The starting design is a 92-residue minibinder that lays its second and third helices, and the loop after them, against the inhibitor I9 domain of bacillopeptidase F from Bacillus subtilis. All structures here are modeled, and every effect on binding is predicted rather than measured.

Target sequence: TFLIKFKDLANPEKAAKAAVKKAKSKKLSAAKTEYQKRSAVVSSLKVTADESQQDVLKYLNTQKDKGNADQIHSYYVVNGIAVHASKEVMEKVVQFPEVEKVLPNEKRQL

Starting design: SRRQADRLLAILEALADGRPPPPFREEAYARDDILASAAKSAQGIYLIWRASGGRLTADEREYARMLVRFLEAMIEKRARNPSGAKFAELRQ

Predicted structure:
Amino acid sequence: TFLIKFKDLANPEKAAKAAVKKAKSKKLSAAKTEYQKRSAVVSSLKVTADESQQDVLKYLNTQKDKGNADQIHSYYVVNGIAVHASKEVMEKVVQFPEVEKVLPNEKRQL
Amino acid sequence: SRRQADRLLAILEALADGRPPPPFREEAYARDDILASAAKSAQGIYLIWRASGGRLTADEREYARMLVRFLEAMIEKRARNPSGAKFAELRQ
């Protein structure tokens, strides 16, 4: 398996601060303010991941249809993908300009 | 530094395990590009944790664990290939 790390990073602190400012202007309760902060942080992370990953995900899904990739998992907390794929697939993946690094996802086997 | 990497990993592992993390300040990691990158992601999950009353869902804990995995992999790749190749070469 391999890990794909994308270059772009969200700014979750900025998103949280904007949500607090908006919640104060609407005079929301403390509980509703915390919900808005959580929602803004999650949304910011997901938007960055979706924008970064869309072309690579299309490629990986094409390769999955051909039997060259599977177990495709997209993550937004870290902007990345975990995938089981051939070396040839990953050599293409590393060429996408939005990809920072391709890393092995290996654990010590007993 | 090794101490900074261990400290960031401890924060992420606590979040992944559902434990309160040690104090987190993103800017403490700015001098190391790998740690700075991971710290920005860690800030996201840390803010979610704080905004959720100190509780993460099982999915959010899994995302923190995956960030641990990414950080460990990036550190290992740098140690094995300091030239900075994008593709991790694992010839066995």

On helix 2, the binder's L47 and I48 cover a patch around target V41, while S41 hydrogen-bonds to the backbone of target V77. Helix 3 brings E60 into a salt bridge with target R38, then sets Y63, M66, L67 and F70 along a largely nonpolar surface that includes target Y75, V78 and L3. Farther along, binder A73, M74 and K77 gather around target L103. In the loop, binder K86 and F87 both meet target V94 and V102.

## Round 1: R69M and F70Y

Following R69M and F70Y in helix 3, the complex shows greatly impaired predicted binding. Binder R69 only grazes target L3 and N105, whereas F70 nestles among target L3, I4, K5, V78 and G80. The variant has no reliable pose. Burying a tyrosine hydroxyl in that snug site may be costly, but the effects of the two substitutions cannot be separated. The starting design remains the best design so far.

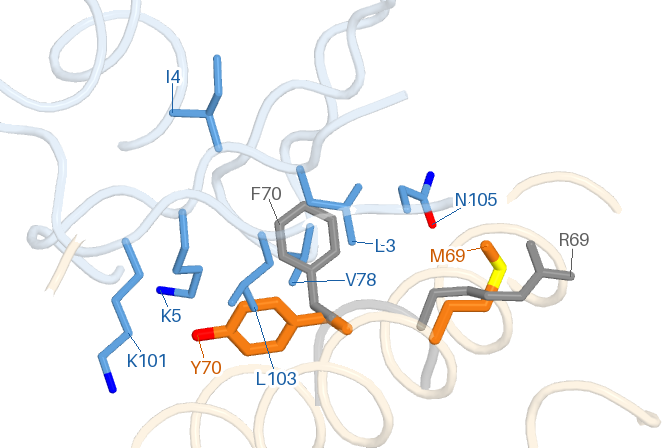
F70Y and R69M near target L3, K5, V78 and N105, with old side chains in gray, new ones in orange and target residues in blue. Here and below, any dashes link polar atoms that lie close in one sampled model; the text follows the consensus of the predictions, so the two can differ.

## Round 2: Y63V

Carrying Y63V, the modeled complex appears far less stable than that of the best design so far. The binder's tyrosine extends from helix 3 across target Y75, Y76 and V77; with valine, the binder cannot be placed with confidence. A short, branched side chain probably cannot replace the ring's broad contact, and Y63 stays.

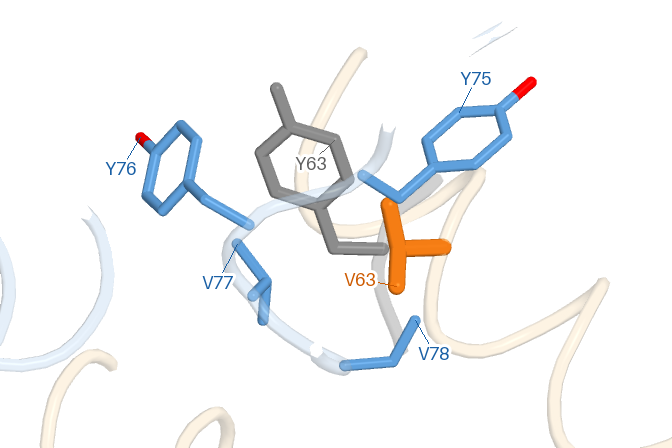
Y63V beside target Y75, Y76, V77 and V78.

## Round 3: L47A and F70S

For binding to the target, L47A with F70S is predicted to be harmful. Binder L47, on helix 2, rests against target P12, E13 and V41, and F70 fills the site by target L3 and V78. No dependable pose emerges for the variant. Both substitutions remove nonpolar bulk, so either could account for the loss, and neither is kept.

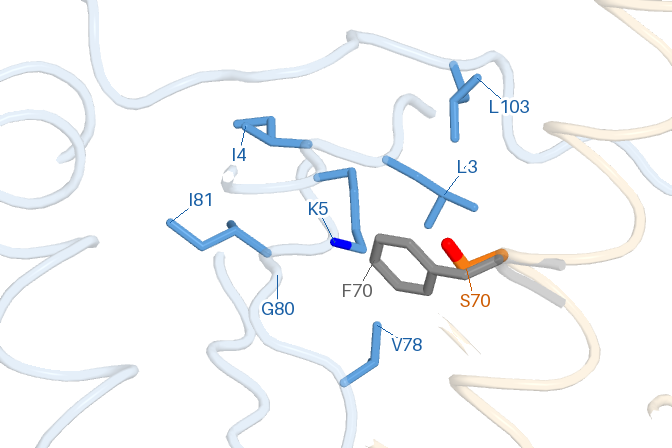
F70S, with the variant laid onto the earlier pose, among target L3, I4, K5, V78 and G80.

## Round 4: Q43Y

The Q43Y variant's predicted binding is weaker than that of the best design so far. On helix 2, binder Q43 touches target P12 and hydrogen-bonds to E13. Tyrosine leans on E13 without that bond. Elsewhere, binder K40 loses target L9 and K77 loses its hydrogen bond to the target V102 backbone, although binder K86 escapes the like charge of target K7. The losses seem to outweigh that relief, and Q43 stays.

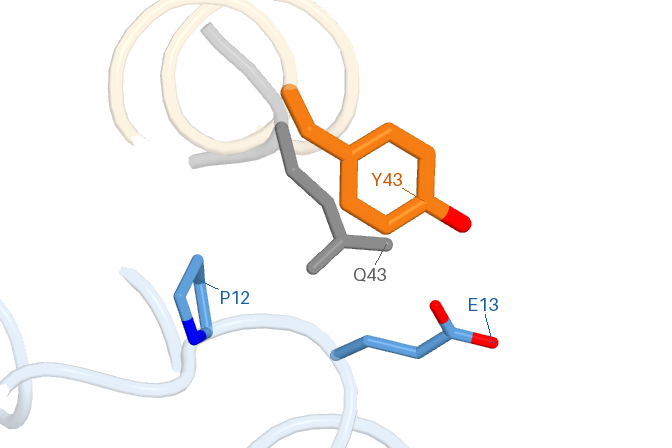
Q43Y next to target P12 and E13.

## Round 5: G44I

Following G44I, computed binding is severely impaired. Binder G44 lies on the face of helix 2 that meets the target, just brushing its P12, V41 and L45. Isoleucine leaves the pose unresolved. Glycine's lack of a side chain probably lets the helix approach closely, so a position with little contact can still matter. G44 is retained.

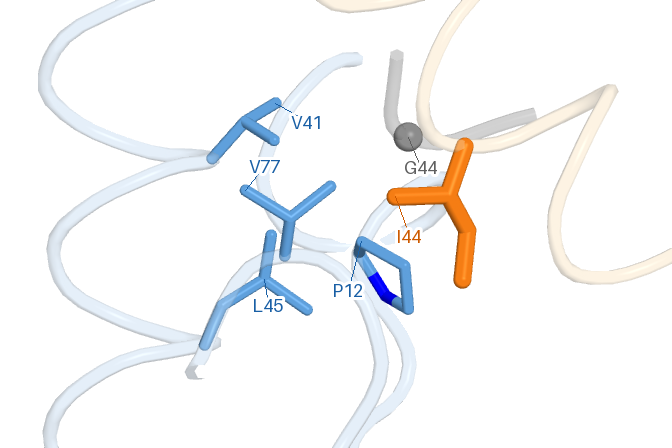
G44I facing target P12, V41, L45 and V77.

## Round 6: R69P and K77F

Carrying R69P and K77F, the complex is predicted to be less stable than that of the best design so far. Binder position 69 stays at the margin of the interface. F77 keeps the lysine's contact with target L103 but cannot hydrogen-bond to the V102 backbone. Binder K40 shifts from target L9 to D8, Q43 leaves target P12, and F70 leaves target G80. Proline may distort helix 3, though this round cannot assign the blame. The pair is dropped.

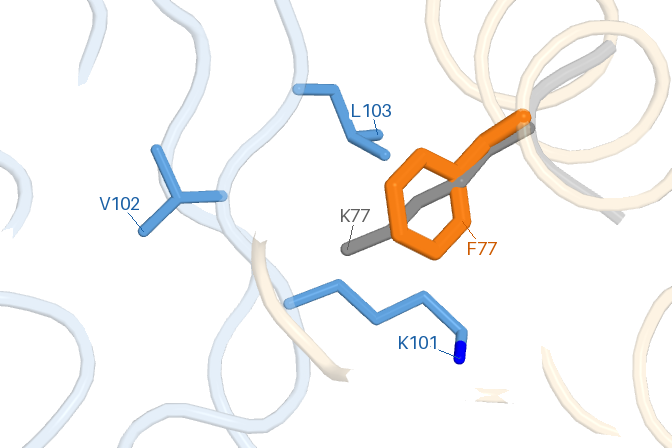
K77F alongside target K101, V102 and L103.

## Round 7: K40W

For predicted binding, K40W is very harmful. Binder K40 reaches from helix 2 to L9 in a target loop, and the tryptophan variant finds no well-defined placement. A flexible lysine may fit along this loop where a large, rigid ring cannot. K40 stays.

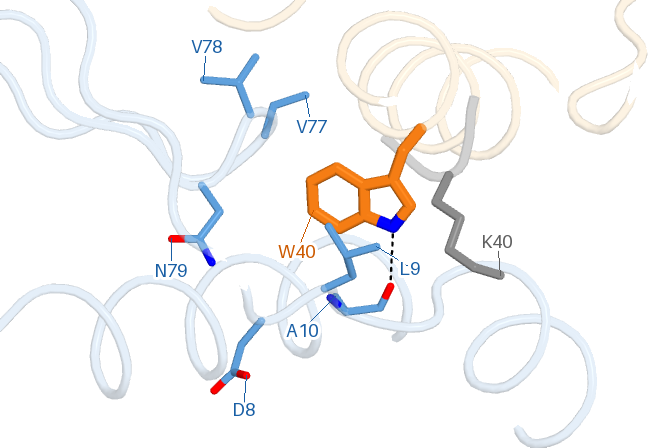
K40W near target D8, L9, A10 and N79.

## Round 8: K86Y

The K86Y variant is expected to bind far more weakly than the best design so far. In the binder's loop, K86 hydrogen-bonds to the backbone of target V94 and V99, lies against V94 and E100, and pairs its own backbone with that of V102. The variant's pose is uncertain. Tyrosine cannot donate hydrogen bonds to several carbonyls as an ammonium group can, which plausibly matters more than removing a positive charge near target K7. K86 is retained.

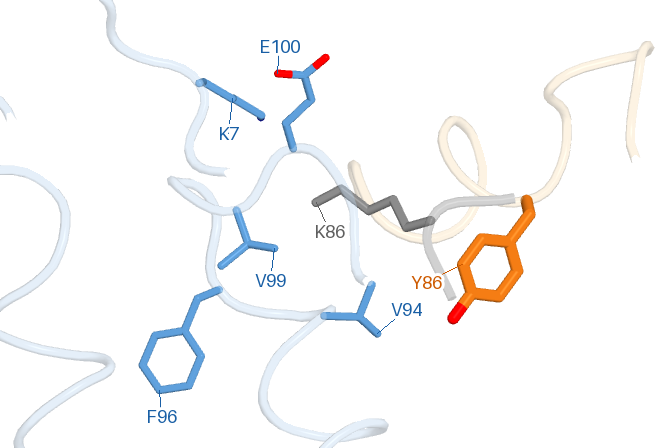
K86Y, with the variant superposed on the earlier pose, near target K7, V94, V99 and E100.

## Round 9: S41E and R69D

Following S41E and R69D, the complex shows much poorer predicted binding. Binder S41 on helix 2 hydrogen-bonds to the target V77 backbone, while R69 is peripheral. The variant gives no trustworthy pose. Glutamate is longer than serine and lacks its hydroxyl donor, a likely mismatch, but aspartate in helix 3 may also contribute. Neither is kept.

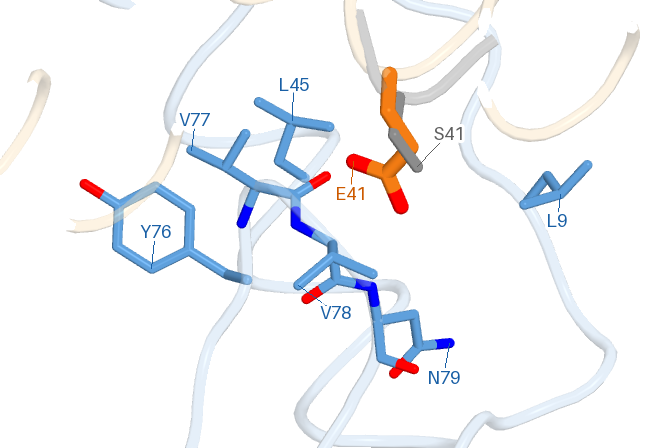
S41E, with the variant laid onto the earlier pose, near target L9, V77, V78 and N79.

## Round 10: R69V and L90N

Carrying R69V and L90N, the modeled complex appears far more stable than that of the best design so far. Binder V69 skims target L3 and N105 as arginine does, and loop position 90 has no lasting target contact with either side chain. Binder M74 gains a contact with target K101, but the contacts do not explain so large an improvement, and neither substitution can be credited alone. Both carry forward in the new best design so far.

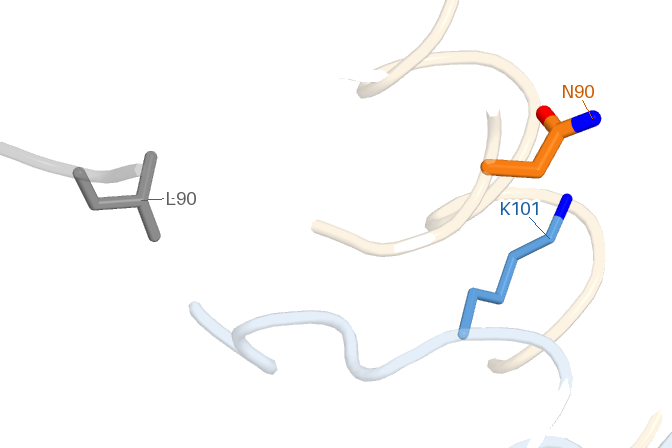
L90N, with the old binder laid onto the new pose and target K101 drawn.

## Round 11: S37M

For binding to the target, S37M is predicted to be strongly detrimental. In the best design so far, S37 on helix 2 makes only glancing contact with target K5 and L9. Methionine reaches target L3, K5, V78 and L103, but with the binder in a different pose. Helix 3 ordinarily covers those residues, so the new contacts may come at its expense. S37 stays.

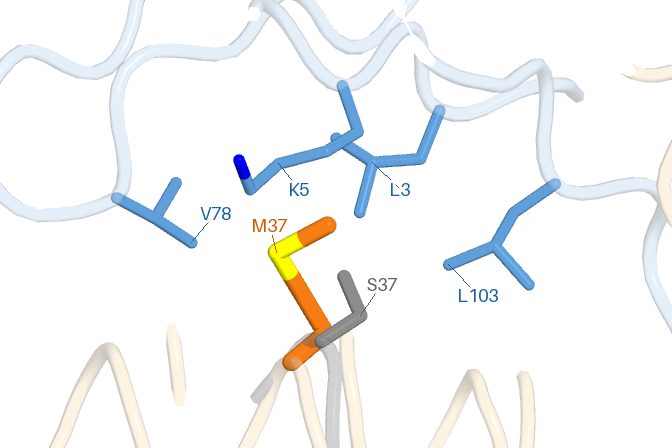
S37M, with the old binder laid onto the new pose, among target L3, K5, V78 and L103.

## Round 12: Q43G and N90M

For the variant with Q43G and N90M, computed binding is far weaker than that of the best design so far. Binder Q43 rests on target P12, which glycine hardly reaches, and position 90 remains without a stable partner. Glycine may also loosen helix 2, while methionine returns a nonpolar side chain to the loop. Either could contribute, and both are discarded.

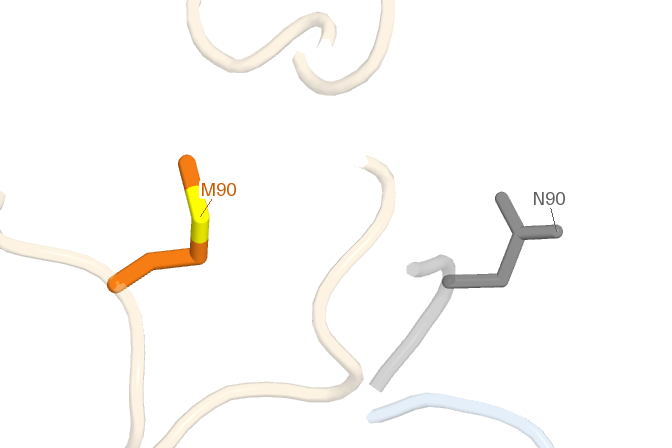
N90M, with the old binder laid onto the new pose and no target residue close enough to draw.

## Round 13: Y63I

Following Y63I, predicted binding falls sharply. Where the binder's tyrosine spans target Y75, Y76 and V77, isoleucine meets target V42 and V77 in an altered pose. Together with Y63V, this suggests that nonpolar character alone is insufficient and that the site favors an aromatic ring's reach and flat face. Y63 is retained.

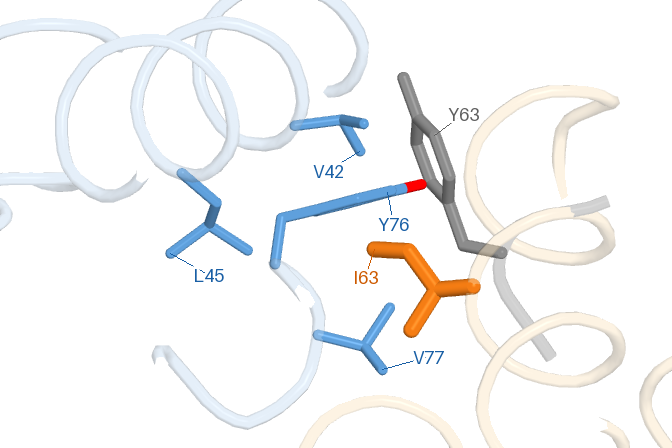
Y63I, with the old binder superposed on the new pose, near target V42, L45, Y76 and V77.

## Round 14: K77F

Carrying K77F, the complex is predicted to be more stable than that of the best design so far. In that design, K77 on helix 3 touches target L103 without the backbone hydrogen bond seen at the start. Phenylalanine keeps L103 and adds target K101, probably by covering the hydrocarbon part of that lysine. K77F carries forward. The contrast with round 6 points to proline as the problem there, although the variants also differ at position 90.

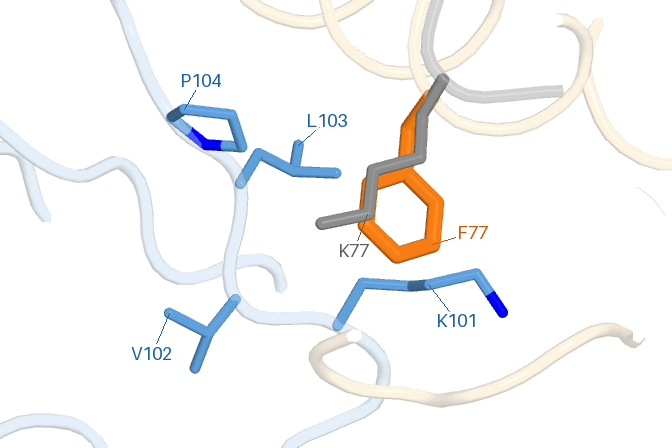
K77F against target K101, V102, L103 and P104.

## Round 15: M66W

For predicted binding, M66W is essentially inconsequential. Binder M66 on helix 3 lies against target Y75 and R108. Tryptophan gives up R108, contacts target L3, Y75, A82 and L110, and hydrogen-bonds to Y75. The site seems to have room for the ring, yet the added contacts bring no clear benefit, and M66 stays.

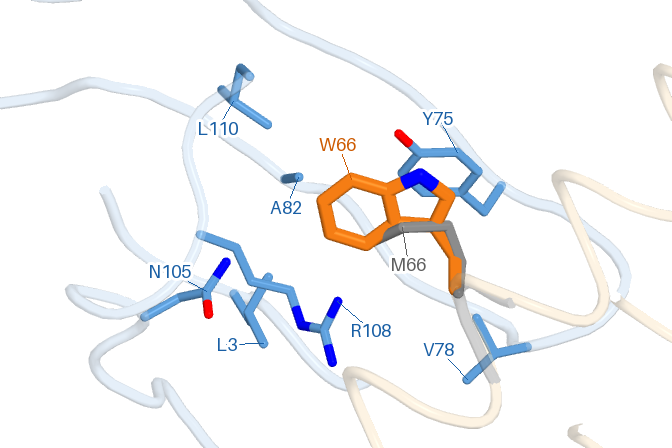
M66W among target L3, Y75, A82, R108 and L110.

## Round 16: S37L and F87L

The variant with S37L and F87L is expected to bind far more weakly than the best design so far. Binder S37 only brushes target K5 and L9, whereas F87 in the loop sits among target F2, M90, E91, V94 and V102. No convincing pose remains. Leucine may underfill the phenylalanine's site, and added bulk at position 37 may be disruptive, as S37M suggests. Neither substitution is kept.

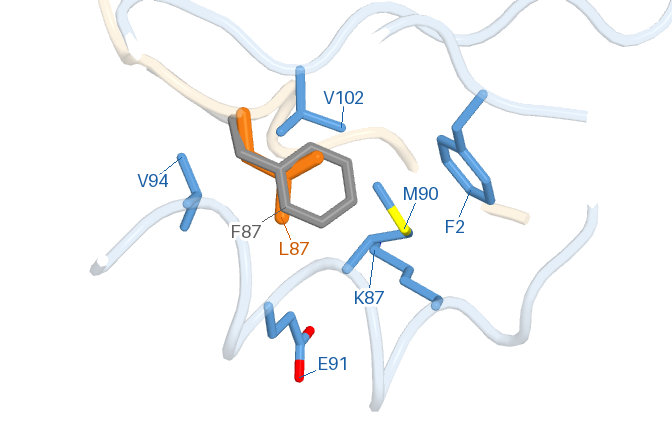
F87L surrounded by target F2, M90, E91, V94 and V102.

## The resulting design and the target's preferences

The best design overall carries R69V, K77F and L90N. Its predicted binding ranks far above that of the start, and its interface is modeled with confidence.

Final design: SRRQADRLLAILEALADGRPPPPFREEAYARDDILASAAKSAQGIYLIWRASGGRLTADEREYARMLVVFLEAMIEFRARNPSGAKFAENRQ

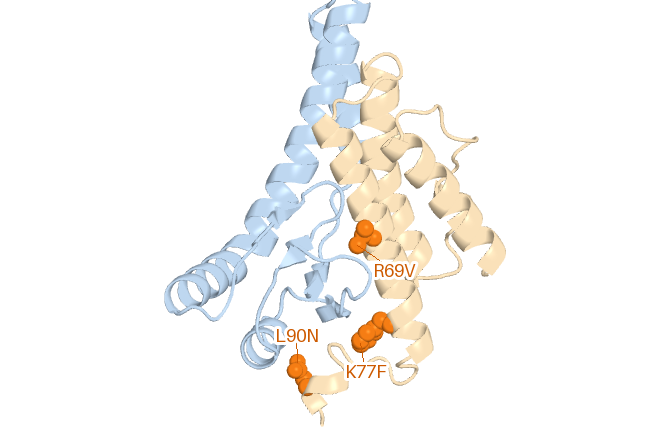
The whole final complex, with the target in pale blue, the binder in pale orange and side chains that differ from the start as orange spheres.

The predictions favor a binder with aromatic rings spread along the interface: Y63 across target Y75 to V77, F70 by target L3 and V78, F77 over target K101 and L103, and F87 by target M90 and V94. The evidence is most direct at positions 63 and 77, which are substituted singly. Nonpolar L47, I48, L67 and M74 extend the binder's contact surface, and position 66 accepts methionine or tryptophan.

Among the binder's polar residues, the models favor a lysine at 86 that bonds to the target backbone, a glutamine at 43 beside target P12 and E13, and probably a small donor at 41 for the target V77 backbone. Binder E60 keeps its salt bridge to target R38, though its contribution is untested. V69 and N90 are favored as a pair despite little direct contact.

The predictions argue against bulky replacements at binder positions 37, 40 and 44, where helix 2 runs close to the target, and against branched aliphatic residues at 63. Less directly, they also disfavor proline within helix 3, hydroxyl-bearing side chains at 70 and a smaller side chain at 87.